User: The target is a bacterial GTP pyrophosphokinase, with this sequence: MHLIEKALKIALNVHVGQKDKGNQPYILHPLRLMKKMDSDITKAAALLHDVLEDSDMDVADLANQGIDADIIEIVKLLTKNTHESYETYIDRISTNSIATKIKIADLEDNMNILRLDSIDQKILVV

The starting minibinder is: SDSLREALRKLSQFAGLVQEVADEFAGGKINRLVLLQKLKTILQDFLAEVRDVTDEPAKEALKRVADNFRERMDRFEARFQ

This is the structural model for those sequences.
């Protein structure tokens, strides 16, 4: 199974039934991030970026499903720990150029105010 | 690096401010005109910070984010004029 197919299968399994703030399937978010990436490694990391945060999966589960250690390290960097300050979290991400690229794309996708307006009119009706 | 870390901090702060204002609008605390006024101020402040970024790849990434945000904000504003 191709690396991207492995990552997509894992991400789909984790995010099935999950909705974003606009009430759309959450899986569309990592798919948009993947589209902005240039390599199989960055595409796979983008697909997996929220898997550890949004599920009971751990590092061993990813490794057992054939995800390489370098990709798992990127996903770990992108996963904020409960007691970690936001400053420490950003510092960890900034040590890795791939994690930084993915986080920039993540922040940009989250700022899409027009998506909120077009998807969930209940949020924007005032 | 210190430059990359600082650029990511600037972006995270910008995104946080945008989200806060969007939440105020969604919660009915501000109207669409106040929303647009606040977003324009937040964007101008962010653009000023981007001008001071010395790492050219980081600066270009932040400029791209700012430009995309401006385009989306302009489209939203046009719907009410």
């Amino acid at each position: 199974m191709h690396l991207i197919e492995k990552a997509l299968k894992i991400a789909l399994n984790v995010h099935v039934g999950q909705k974003d703030k606009g009430n759309q399937p959450y899986i569309l978010h990592p798919l948009r991030l993947m589209k902005k990436m240039d390599s199989d490694i960055t595409k796979a990391a983008a697909l997996l970026h929220d898997v550890l945060e949004d599920s009971d999966m751990d590092v061993a589960d990813l490794a057992n499903q054939g995800i390489d250690a370098d990709i798992i390290e990127i996903v770990k960097l992108l996963t904020k720990n409960t007691h970690e300050s936001y400053e420490t979290y950003i510092d960890r991400i900034s040590t890795n150029s791939i994690a930084t690229k993915i986080k920039i794309a993540d922040l940009e996708d989250n700022m899409n105010i027009l998506r909120l307006d077009s998807i969930d009119q209940k949020i924007l009706v005032v | 690096s210190d430059s990359l870390r600082e650029a990511l901090r600037k972006l995270s702060q910008f995104a946080g401010l945008v989200q806060e204002v969007a939440d105020e609008f969604a919660g009915g605390k501000i109207n669409r005109l106040v929303l647009l006024q606040k977003l324009k101020t937040i964007l101008q402040d962010f653009l000023a910070e981007v001008r001071d970024v010395t790492d050219e790849p980081a600066k270009e990434a932040l400029k791209r984010v700012a430009d995309n945000f401006r385009e989306r904000m302009d489209r939203f504003e046009a719907r009410f004029q």

Advisor: All structures and binding changes here are computed from modelled interfaces, not measured.

User: What do the binder mutations N68→Y and F76→E do?

Advisor: Predicted binding is greatly reduced. In binder helix 3, N68 hydrogen-bonds to target E108, and F76 rests against target L114 and D117. Both replacements only graze the target, and the pose shifts. Glutamate probably suits that partly greasy, partly acidic surface poorly, but either mutation could be responsible.

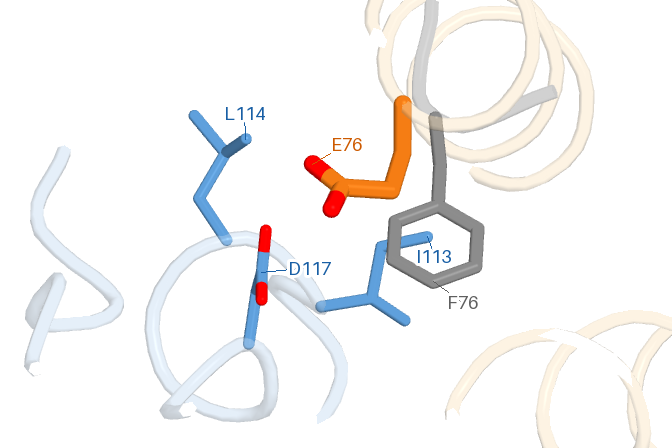
F76→E near target I113, L114 and D117, with the old side chain gray, the new one orange and target residues blue. Only one of the repeated predictions is pictured each time, with dashes for its possible hydrogen bonds; the text counts only contacts that most of the models share.

User: And V65→Q, in the same helix?

Advisor: Predicted binding improves, making this the best design so far. Both side chains lie against target E108, and a polar amide plausibly suits that carboxylate better than valine does. The pose also shifts, so the gain may not be purely local.

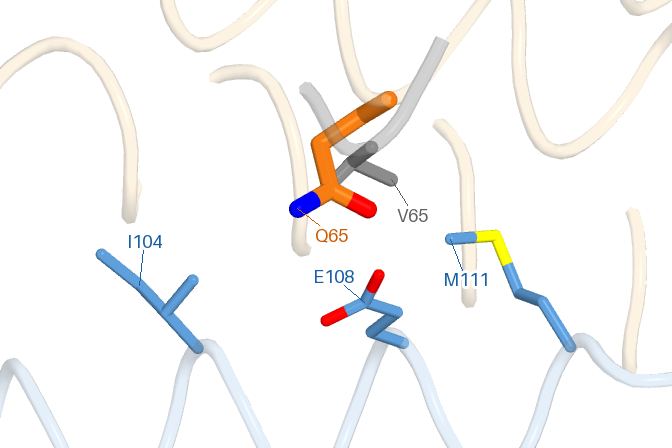
V65→Q with target I104, E108 and M111.

User: With Q65 in place, what about R32→L and M73→F?

Advisor: This mutant has sharply reduced predicted binding. R32 in helix 2 touches target V125, and M73 in helix 3 touches target I113. Neither replacement keeps a steady contact, and either loss may matter.

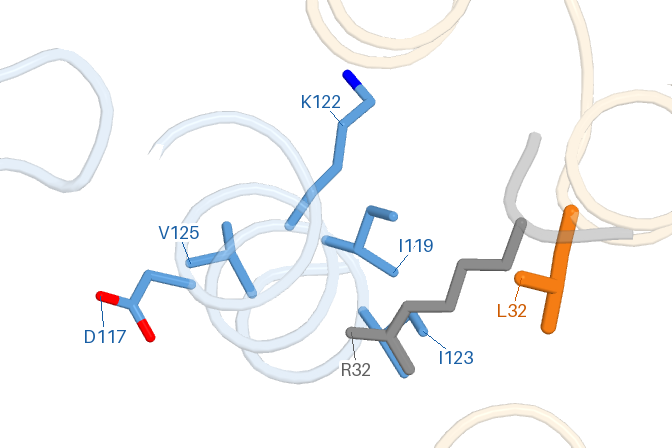
R32→L with target D117, I119, K122, I123 and V125.

User: How do S12→A and V18→P fare in helix 1?

Advisor: Predicted binding is greatly reduced. A12 keeps serine's contacts with target Y86 and I90 and adds L107, but P18 loses valine's hold on target M111. Proline disrupts helices, making it the likelier cause, though it is not tested alone.

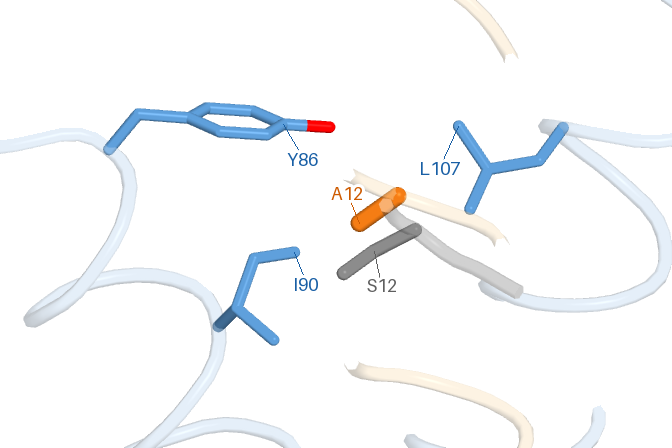
S12→A with target Y86, I90 and L107.

User: What about S1→W with I30→Y?

Advisor: They reduce predicted binding. Both are loop positions with no steady target contact before or after, so the contacts don't explain the decline.

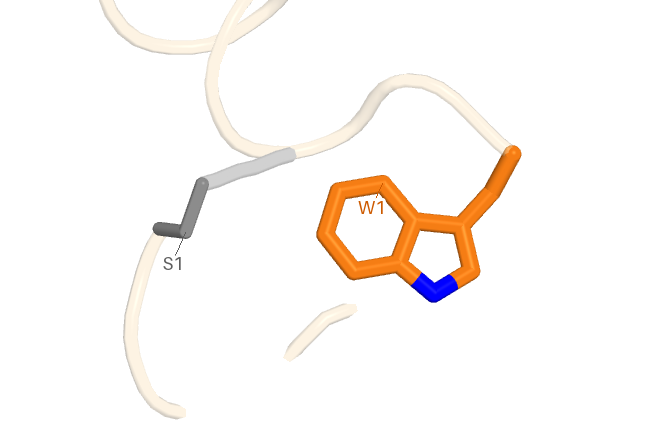
S1→W, with the old binder laid onto the new pose and no target residue close enough to draw.

User: What does M73→I do alone?

Advisor: Predicted binding is essentially unchanged, so M73 stays. Isoleucine only brushes target I113, where methionine fits against it, while binder F76 gains contact with target L114. Close packing by residue 73 may be dispensable.

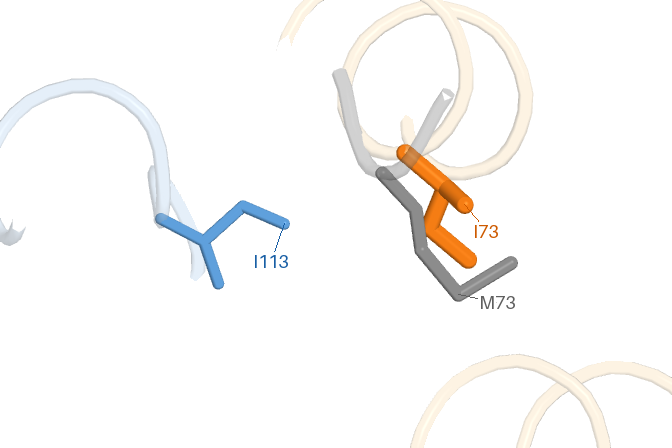
M73→I with target I113.

User: And L11→Q?

Advisor: Predicted binding is heavily reduced. L11 in helix 1 sits against target I104 and L107. Glutamine still touches both and hydrogen-bonds to the I104 backbone, but binder V18 loses target M111. The new bond probably cannot repay the cost of putting an amide in a hydrophobic patch.

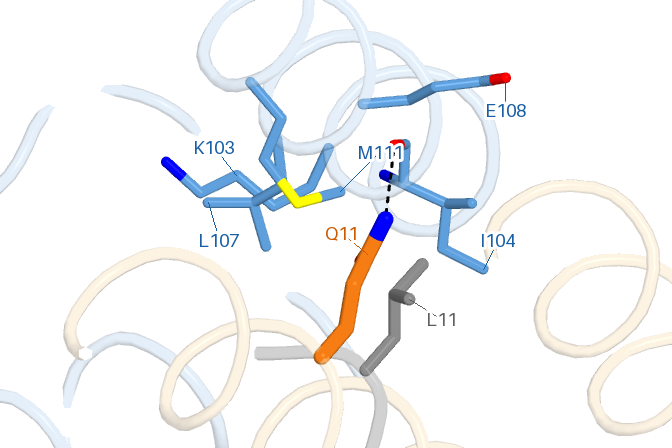
L11→Q with target K103, I104, L107, E108 and M111.

User: What happens with F25→Y and R72→D?

Advisor: Predicted binding is improved, and both enter the best design so far. At helix 1 position 25, phenylalanine touches target L116, I119 and Q121; tyrosine keeps L116 and hydrogen-bonds to D117. In helix 3, D72 retains arginine's contact with target L114 but not N112. Binder A22 gains target L116, while binder R79 loses its salt bridge to D117. The tyrosine's bond may help, but neither mutation is isolated.

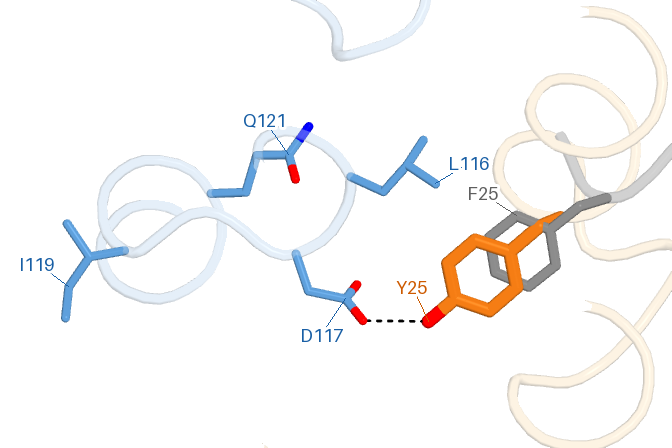
F25→Y with target L116, D117, I119 and Q121.

User: From there, how about L11→V and M73→A?

Advisor: The pair greatly reduces predicted binding. Valine keeps target L107 but loses I104, and alanine hardly reaches target I113. Since weakening that I113 contact was tolerated earlier, the shorter residue 11 is a plausible cause, though alanine could also loosen the binder's core.

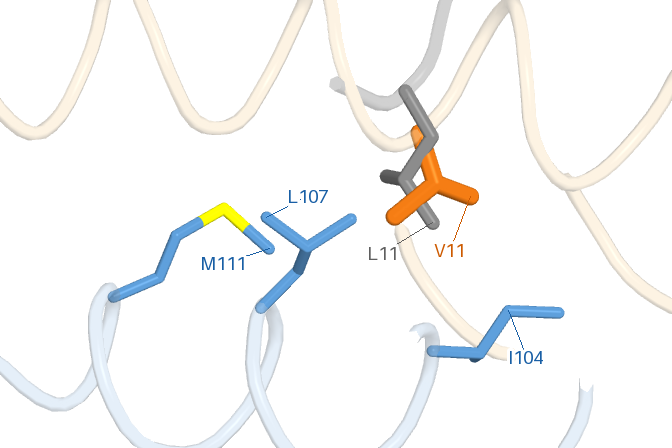
L11→V with target I104, L107 and M111.

User: And Y25→I with L39→Y?

Advisor: Predicted binding is steeply reduced. Residue 25 trades target L116 and the D117 hydrogen bond for I119 and K122. In helix 2, Y39 keeps leucine's contact with target I113 and adds L114. The pose shifts, and binder F69 loses target M111, so the new contacts may come at the expense of a better arrangement.

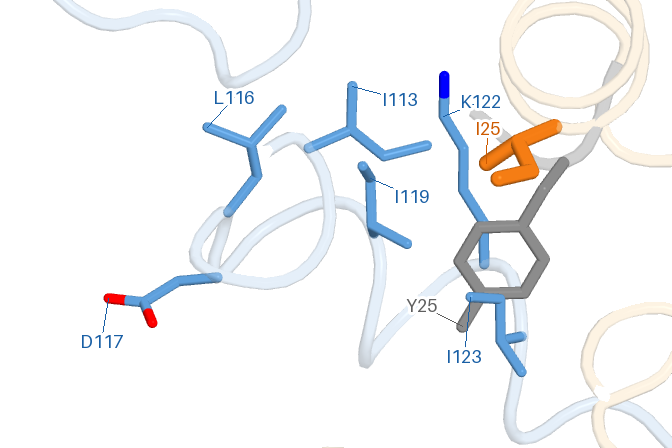
Y25→I with target I113, L116, D117, I119, K122 and I123.

User: What do A15→Y and R79→M do?

Advisor: They reduce predicted binding by a wide margin. A15 in helix 1 nestles against target L107 and M111; tyrosine also reaches N110, which binder Q19 loses. In helix 3, M79 touches target D117 but gives up arginine's packing and backbone hydrogen bond with target L114. Crowding or the lost bond could be responsible.

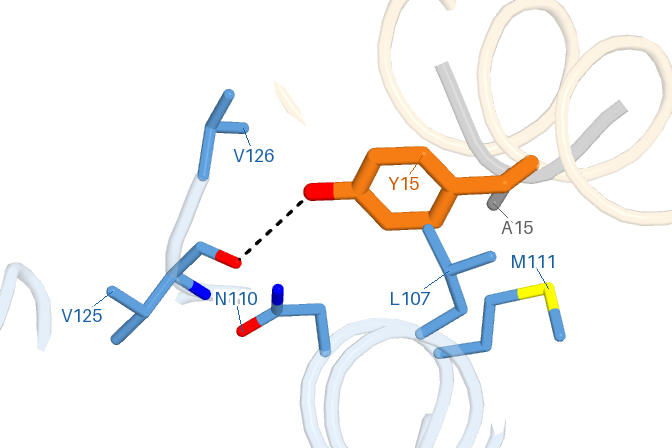
A15→Y with target L107, N110, M111, V125 and V126.

User: And A15→W with R79→Q?

Advisor: Predicted binding is greatly reduced. The complex cannot be modelled reliably, so the new contacts are unknown. Tryptophan may not fit where alanine meets target L107 and M111, but R79 changes here too.

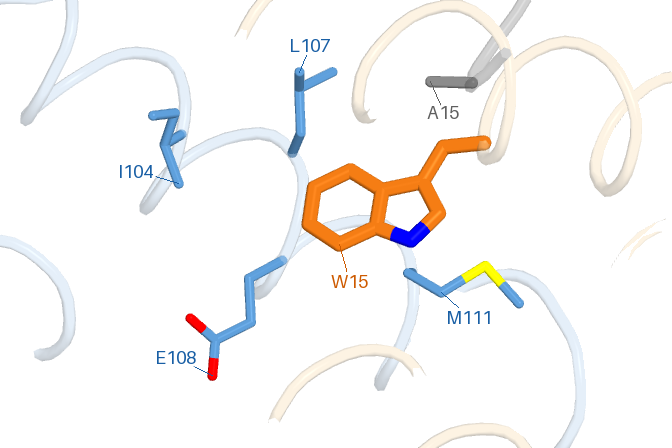
A15→W with target I104, L107, E108 and M111.

User: How about L11→M and L35→Y?

Advisor: This mutant's predicted binding is strongly reduced. Methionine keeps target I104 and L107 and adds E108 and M111, while Y35 in helix 2 settles on target L116, which leucine only skims. Binder Q19 and A22 lose target N110 and L116, respectively, so the larger side chains may be displacing useful contacts.

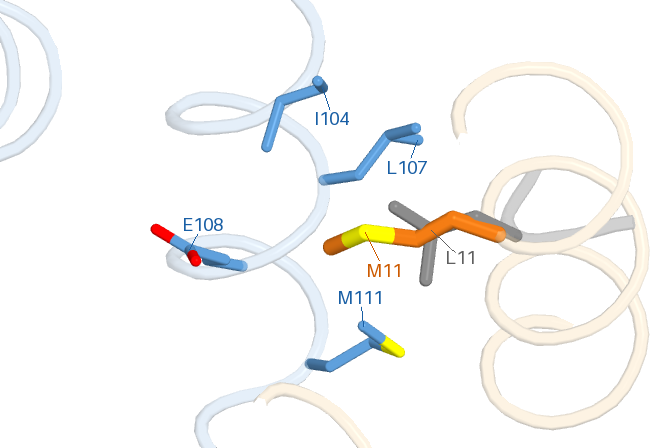
L11→M with target I104, L107, E108 and M111.

User: What about S12→M and A22→M?

Advisor: These improve predicted binding and join the best design so far. In helix 1, M12 extends serine's contacts with target Y86 and I90 to Y89, K103 and L107. M22 keeps alanine's contact with target L116 and adds M111 and I113. Flexible nonpolar chains probably fill spare room on these largely hydrophobic surfaces, though their separate shares are unknown.

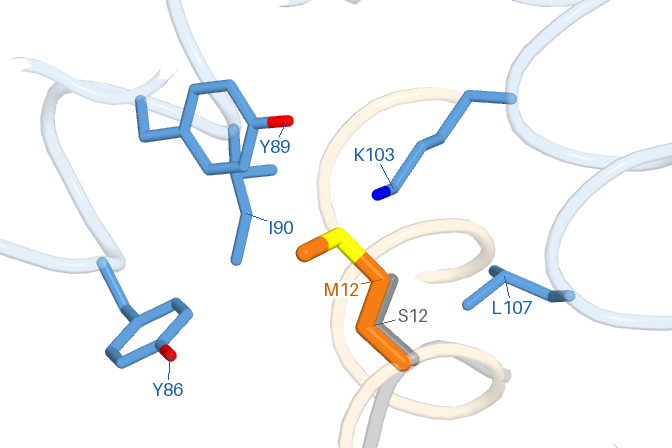
S12→M with target Y86, Y89, I90, K103 and L107.

User: On that design, what do Y25→T and R79→L do?

Advisor: Predicted binding is reduced. Threonine loses the hydrogen bond to target D117 and scarcely touches L116. Leucine removes a like charge near target K122, but also arginine's hold on target L114. The lost contacts seem to outweigh any charge relief.

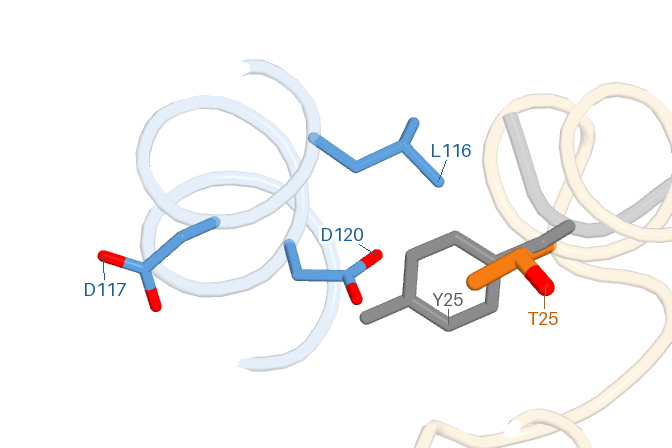
Y25→T with target L116, D117 and D120.

User: And Y25→L with F69→D?

Advisor: Predicted binding is drastically reduced. No dependable pose emerges, so any explanation is tentative. Leucine cannot make tyrosine's hydrogen bond to target D117, and aspartate puts a charge where F69 in helix 3 meets hydrophobic target M111.

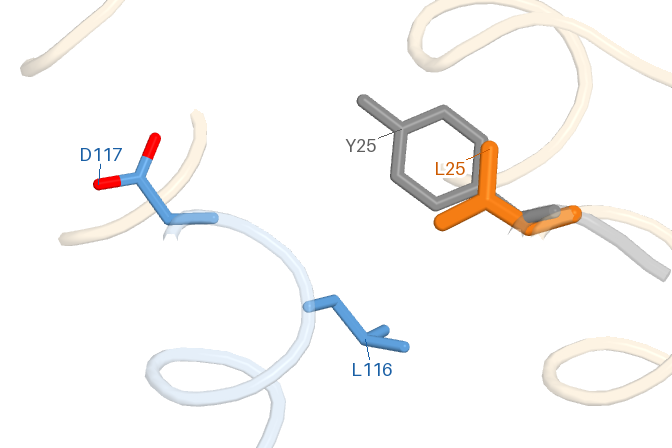
Y25→L with target L116 and D117.

User: How do L4→R and A61→R fare?

Advisor: They leave predicted binding about the same and are not kept. Early in helix 1, R4 retains leucine's contact with target T100, adds S94 and S97, and hydrogen-bonds to the S94 backbone. Residue 61 in helix 3 has no steady target contact either way, while binder Q65 loses target E108.

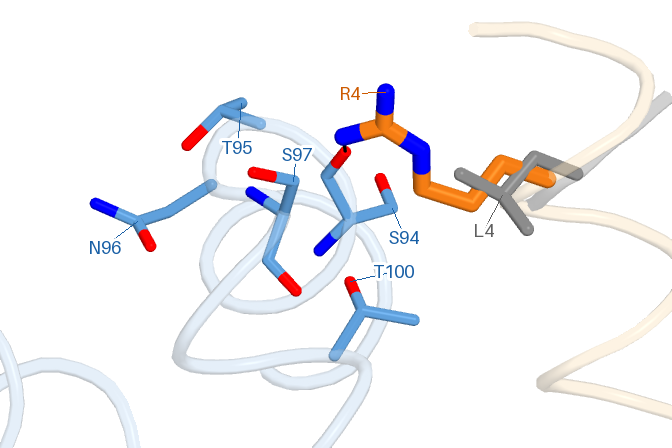
L4→R with target S94, T95, N96, S97 and T100.

User: And L4→R with M73→I?

Advisor: Predicted binding is effectively unchanged, so neither is adopted. R4 makes those same new contacts, I73 has less contact with target I113 than methionine does, and binder F69 loses target M111. This polar edge of the site appears to tolerate arginine without clearly rewarding it.

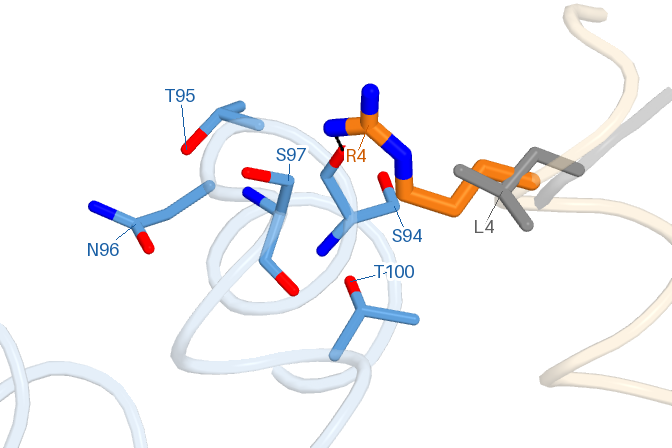
L4→R, in the mutant with M73→I, beside target S94, T95, N96, S97 and T100.

User: Which design is best overall?

Advisor: The one carrying S12→M, A22→M, F25→Y, V65→Q and R72→D. Its predicted binding is greatly improved over the start, and its interface is modelled with confidence.

Its sequence is: SDSLREALRKLMQFAGLVQEVMDEYAGGKINRLVLLQKLKTILQDFLAEVRDVTDEPAKEALKRQADNFREDMDRFEARFQ

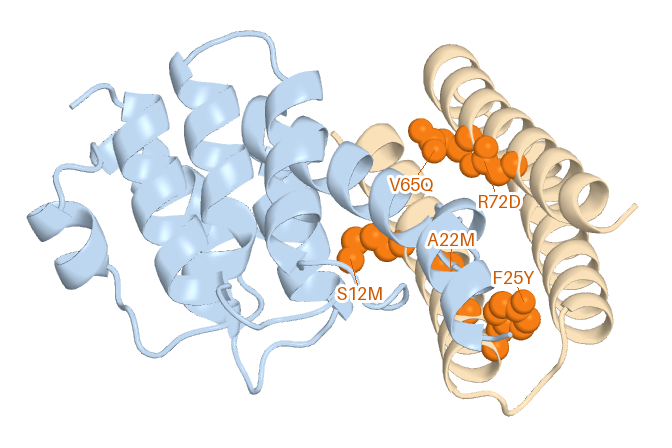
The final complex, with the target pale blue, the binder pale orange and side chains that differ from the start as orange spheres.

User: What does this target want from a binder?

Advisor: The predictions favor a nonpolar face on binder helix 1 covering target Y86, I90, I104, L107 and M111. That means leucine at 8 and 11, small alanine at 15, phenylalanine at 14 and valine at 18. Methionines at 12 and 22, favored as a pair, widen that coverage, with M22 reaching target I113 and L116. In helix 3, F69 and F76 add packing on target M111 and I113.

Around this core, the predictions favor polar partners: binder R5 for target D91, Q65 for E108, R79 for the L114 backbone, and Y25, introduced alongside D72, for D117. Binder positions 4 and 73 tolerate arginine and isoleucine, respectively.

The clearest thing to avoid is polar glutamine at binder position 11. Paired mutations also caution against resizing L11, large rings at 15, proline at 18, acids at 69 or 76, and replacing Y25 or R79. Extra contacts alone do not ensure better predicted binding.